# Side-chain substitutions in a minibinder against a CBS domain-containing protein

A loop phenylalanine flanked by prolines marks the site studied here, on a CBS domain-containing protein from Gammaproteobacteria. The binder is an 86-residue minibinder. Every structure, and every gain, loss or lack of change described below, is computed rather than measured.

Target sequence: MKPQKIPTLAGTLTPFPFQVDCETSISEARDIMNKHDIRHLIVMENRDIAGIITDRDLHHHAALYGGKPDDSLTVKDIYNTNIVVADIHDPLDKVLESMAERHIGSVVVLNKGELAGIFTTTDACKHFAKFIQENETKQPPDMLA

Starting binder: MTYEEKLQKAKENGEPYLIEYDGKIFEVTDFAADNKYLRIEGKSIDGEYRLAAKFQIEHDGEDEFLDFVQAFIIDEDGNVVFEEKR

In the starting model, binder strand residues Arg39, Ala52, Lys54, Gln70 and Phe72 surround that phenylalanine, the target's Phe16. Each trial modifies the current lead, initially the starting binder, and is compared with it. Substitutions always refer to the binder.

## Trial 1: E41P/F72P

With E41P/F72P, predicted affinity falls. Binder Glu41 in strand 3 originally rests against target Pro15, and Phe72 in strand 5 against target Phe16 and Ala116. The variant has no reliable pose. Proline lacks the backbone NH used in strand pairing, so either substitution could distort the sheet.

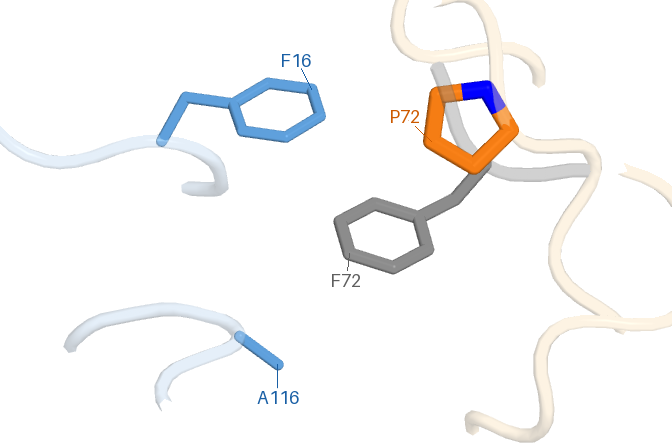
F72P near target Phe16 and Ala116, with the variant superimposed on the earlier pose, the old side chain gray, the new one orange and target residues blue. The close-ups each come from a single predicted structure, whose polar contacts are dashed; the text follows the consensus of the predictions, so the two can differ.

## Trial 2: E76V

E76V leaves predicted affinity essentially unchanged. Neither glutamate nor valine at this loop position makes a persistent contact with the target, which probably explains the indifference. The current lead keeps Glu76.

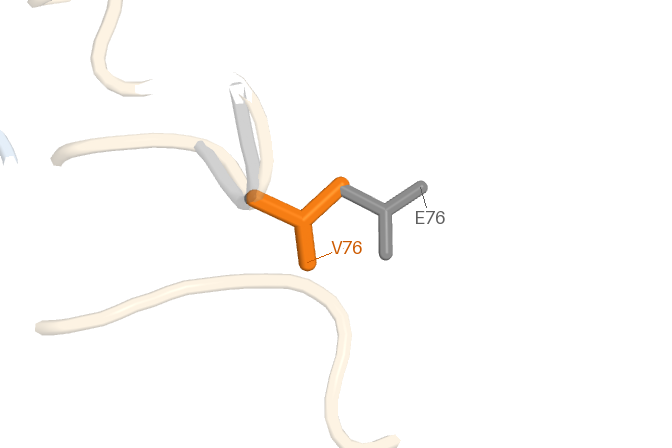
E76V, with the old binder superimposed on the new pose and no target residue near enough to draw.

## Trial 3: E41A/K54N

Predicted affinity falls with E41A/K54N. Both side chains become shorter: Glu41 had reached target Pro15, and Lys54 in strand 4 had lain against target Phe16. Lost packing is a plausible cause, but the variant cannot be placed with confidence, and the two effects are not separable.

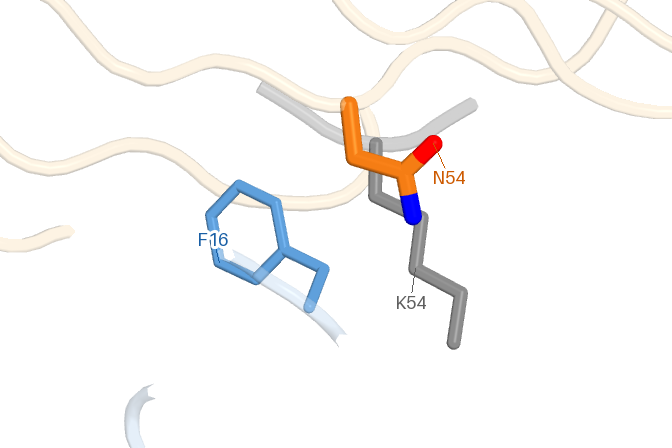
K54N beside target Phe16.

## Trial 4: Q70M

Q70M raises predicted affinity and becomes the current lead. Methionine in strand 5 contacts target Phe16 as glutamine did, and its nonpolar side chain may suit the ring better than an amide. Elsewhere, binder Arg50 trades hydrogen bonds to the backbone of target Ala10 and Leu13 for one to the Gly11 backbone. Binder Asp77 loses its salt bridge with target Lys5.

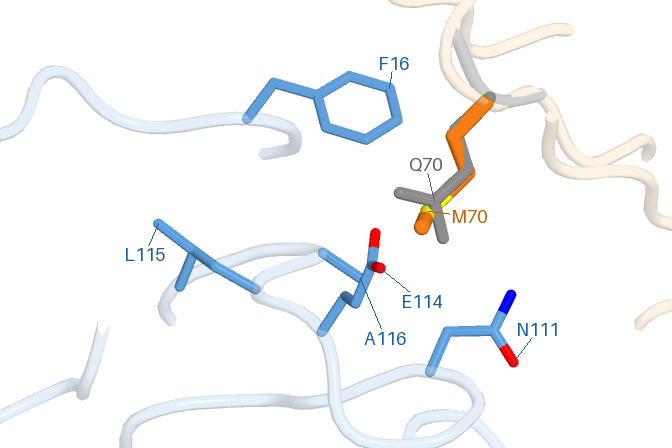
Q70M amid target Phe16, Asn111, Glu114, Leu115 and Ala116, with the old binder superimposed on the new pose.

## Trial 5: E83N

With E83N, predicted affinity rises sharply, and the variant becomes the current lead. Glu83 in strand 6 had formed hydrogen bonds with target His89 and Asn111. Asparagine keeps the Asn111 bond, gives up His89 and packs against target Lys112. Binder Met70 now also reaches target Asn111 and Ala116, suggesting that the shorter, neutral side chain lets this edge of the binder settle closer.

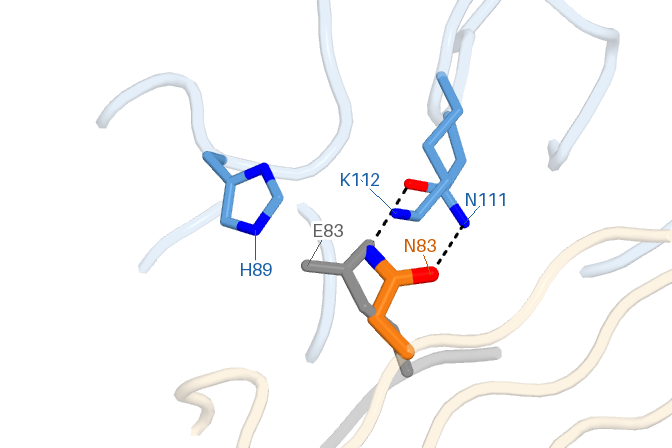
E83N with target His89, Asn111 and Lys112.

## Trial 6: G42A

Predicted affinity holds steady with G42A, which is not retained. This strand 3 position has no lasting target contact before or after, so the added methyl group appears to offer the interface nothing.

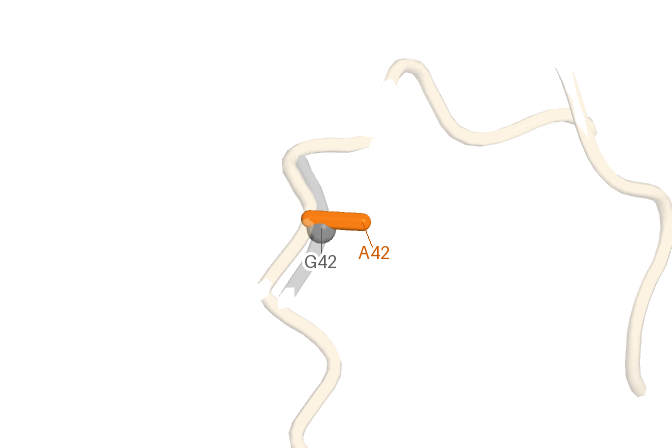
G42A, with no target residue close enough to show.

## Trial 7: E41K

E41K makes little difference to predicted affinity. Lysine lies against target Pro15 just as glutamate does. Since reversing the charge is tolerated, the contact probably depends on the aliphatic stem the two share. Glu41 stays.

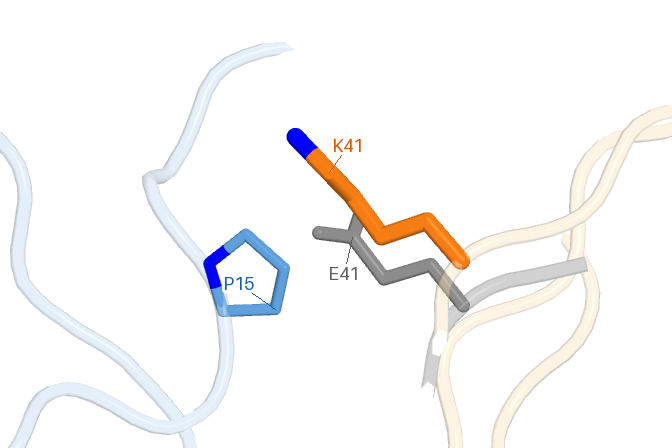
E41K next to target Pro15.

## Trial 8: A53V

For A53V, predicted affinity stays about level. Alanine and valine alike only graze target Phe16. Side chains alternate faces along a strand, so this strand 4 residue probably points away from the surface that Ala52 and Lys54 present. Valine is not adopted.

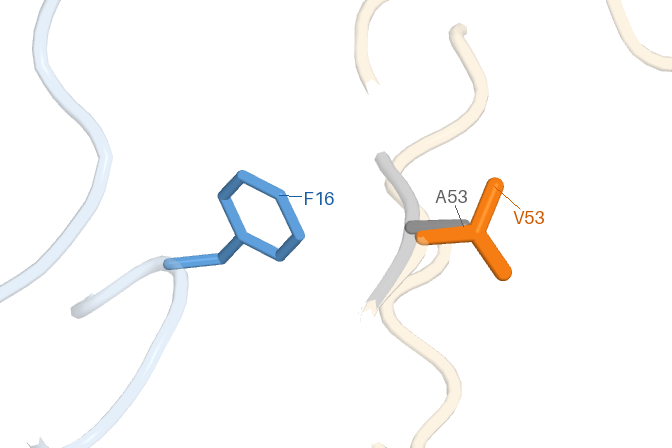
A53V near target Phe16.

## Trial 9: A32V

A32V has no appreciable effect on predicted affinity and is set aside. Either residue in strand 2 touches target Phe18, while in the variant binder Ala52 loses contact with target Phe16. Extra nonpolar bulk here brings no evident net benefit.

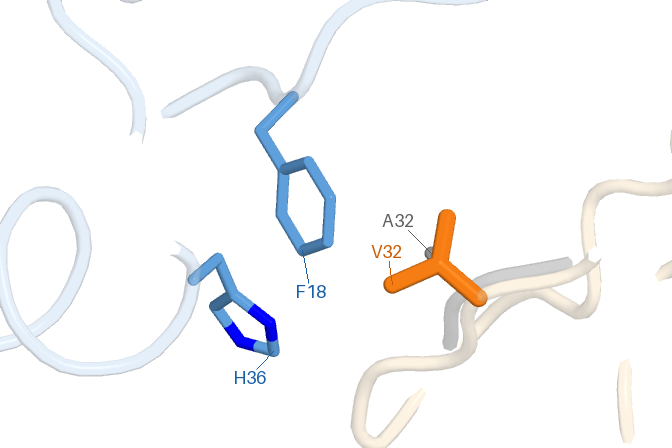
A32V with target Phe18 and His36.

## Trial 10: R50Y/M70I

Predicted affinity falls steeply with R50Y/M70I. In the current lead, Arg50 in strand 4 donates a hydrogen bond to the backbone of target Gly11, and Met70 spans target Phe16, Asn111 and Ala116. Tyrosine may not reproduce that bond, and branched isoleucine may lack methionine's reach. With no dependable pose, these explanations remain tentative, and either substitution could be responsible.

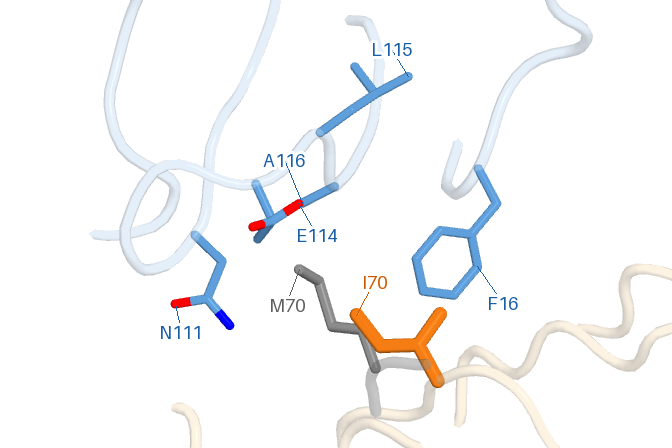
M70I among target Phe16, Asn111, Glu114, Leu115 and Ala116.

## Trial 11: K54A

K54A causes a large fall in predicted affinity. In the current lead, Lys54 lies along target Phe16 and also forms a hydrogen bond with target Gln19. The variant yields no convincing pose. Alanine has neither the long stem nor the polar tip, so losing these likely explains the result, in line with the earlier fall for the pair containing K54N.

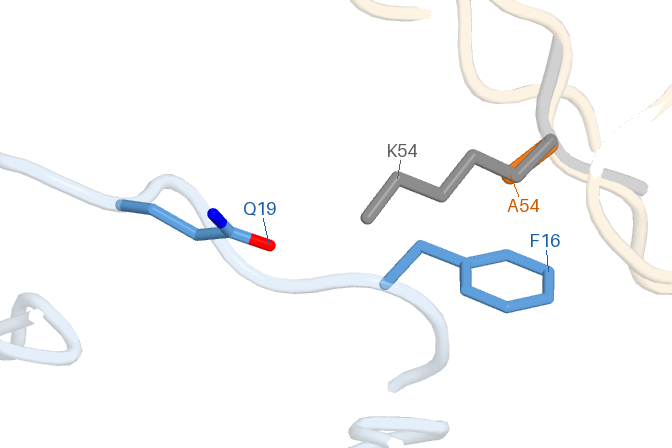
K54A with target Phe16 and Gln19, the variant superimposed on the earlier pose.

## Trial 12: A32K/I74V

Predicted affinity rises with A32K/I74V, and both substitutions enter the current lead. Lys32 maintains alanine's contact with target Phe18. In strand 5, Ile74 had touched target Ala10, and the smaller valine touches Gly11 as well. Binder Phe72 also gains Ala10, and binder Gly78 forms a backbone-to-backbone hydrogen bond with target Thr8. This pattern suggests a closer approach to that stretch of the target, although neither substitution can be credited alone.

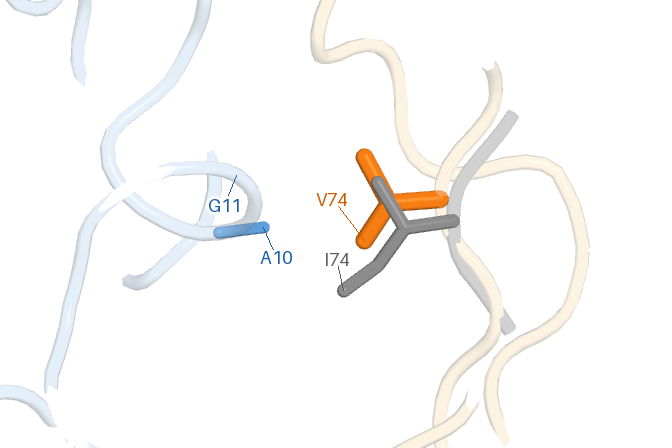
I74V against target Ala10 and Gly11.

## Trial 13: R50E/M70F

Under R50E/M70F, predicted affinity falls markedly. Arg50 now sits near the like charge of target Lys130, so glutamate might seem a natural partner, but the variant has no trustworthy pose. A rigid phenylalanine may fit poorly where Met70 lies among target Phe16, Asn111 and Ala116. The pairing leaves the effect of the charge reversal itself unknown.

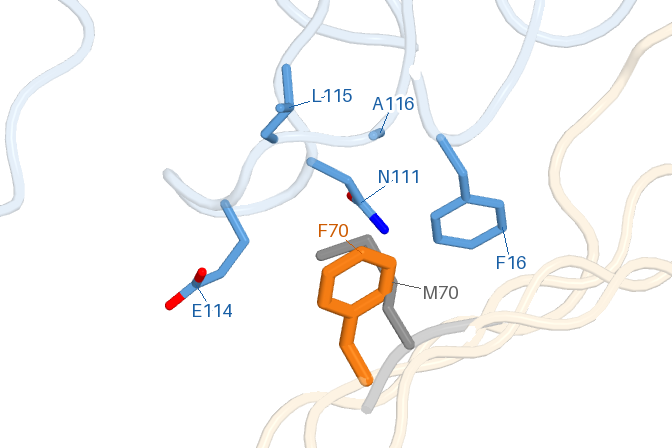
M70F among target Phe16, Asn111, Glu114, Leu115 and Ala116.

## Trial 14: R39L

R39L lowers predicted affinity substantially. Arg39 in strand 3 packs against target Phe16 and Phe18 and donates a hydrogen bond to the Phe16 backbone. Leucine retains only the Phe16 packing. Even beside aromatic rings, hydrophobicity apparently cannot replace arginine's reach and hydrogen bonding.

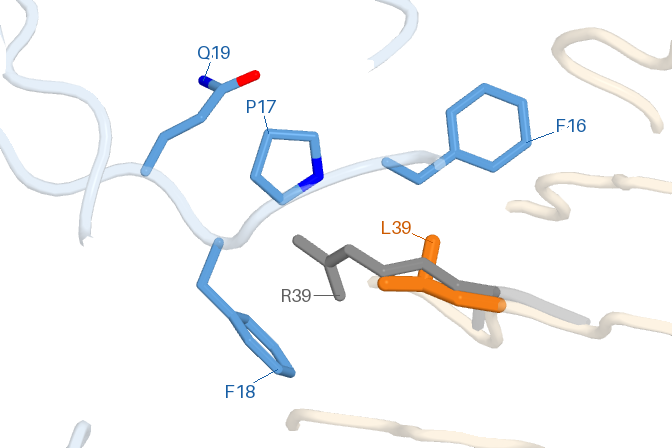
R39L with target Phe16, Pro17, Phe18 and Gln19.

## Trial 15: E41P

With E41P alone, predicted affinity falls. Proline fails to maintain glutamate's contact with target Pro15. Farther away, binder Phe72 loses target Ala10 and Val74 loses target Gly11. Given that lysine is tolerated here, the likely cause is lost packing or a distorted strand rather than the missing charge.

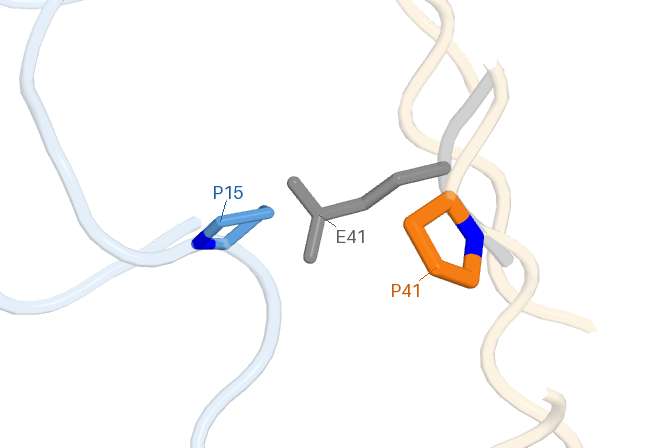
E41P near target Pro15.

## Trial 16: M70Q

The reversion M70Q brings a steep fall in predicted affinity. Glutamine still touches target Phe16, but exchanges methionine's packing against target Asn111 and Ala116 for hydrogen bonds to Asn111 and the Leu115 backbone. Binder Asn83 also gains a backbone hydrogen bond with target Lys112. However, the binder's Phe72, Val74 and Gly78 lose their respective contacts with target Ala10, Gly11 and Thr8. The new bonds apparently do not offset what is lost, and Met70 stays.

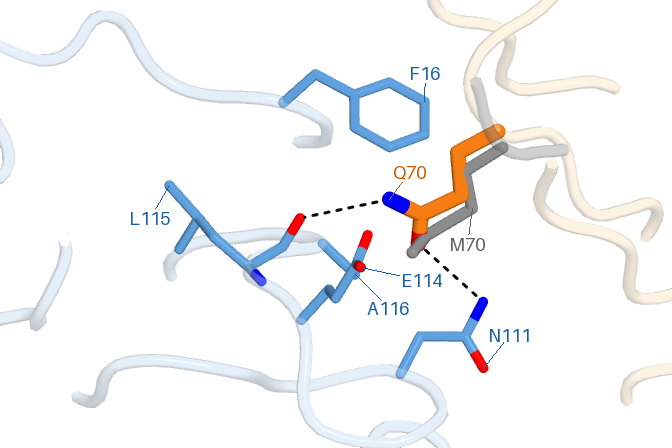
M70Q among target Phe16, Asn111, Glu114, Leu115 and Ala116.

## The final design

The best design overall comes from trial 12 and carries A32K/Q70M/I74V/E83N. Its predicted affinity is far higher than that of the starting binder, and its interface is modelled with confidence.

Final binder: MTYEEKLQKAKENGEPYLIEYDGKIFEVTDFKADNKYLRIEGKSIDGEYRLAAKFQIEHDGEDEFLDFVMAFIVDEDGNVVFNEKR

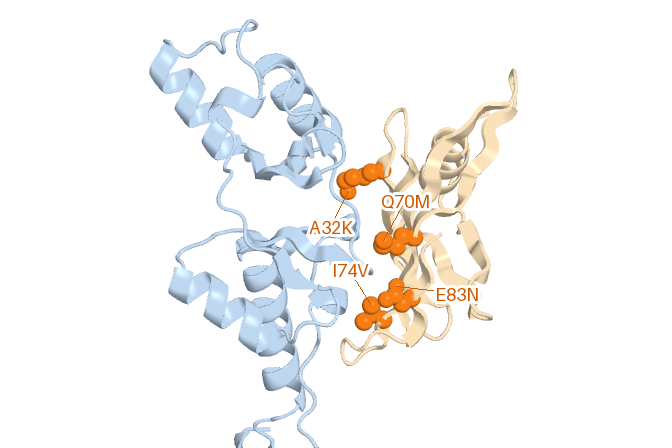
The final complex, with the target pale blue, the binder pale orange and side chains that differ from the start as orange spheres.

## What the target wants from a binder

The predictions favor enclosing target Phe16 with long side chains. Binder Arg39 and Lys54 combine packing on it with hydrogen bonds, to the Phe16 backbone and Gln19 respectively. Position 70 does best with flexible, nonpolar methionine, which bridges target Phe16, Asn111 and Ala116. Binder Phe72 adds aromatic packing, though it is never varied alone.

At the margins, the models prefer a short, neutral amide at binder position 83, facing target Asn111 and Lys112. They also favor Val74 against target Ala10 and Gly11 together with Lys32 against target Phe18. Binder position 41 accepts a long side chain of either charge beside target Pro15, while the substitutions tried at 42, 53 and 76 make little difference.

The predictions argue against shortening binder Arg39 or Lys54, putting proline at strand position 41, and trading methionine's packing at 70 for glutamine's hydrogen bonds. Replacing Arg50 and Met70 together also fares badly in both forms tried, so any change at position 50 is best examined on its own.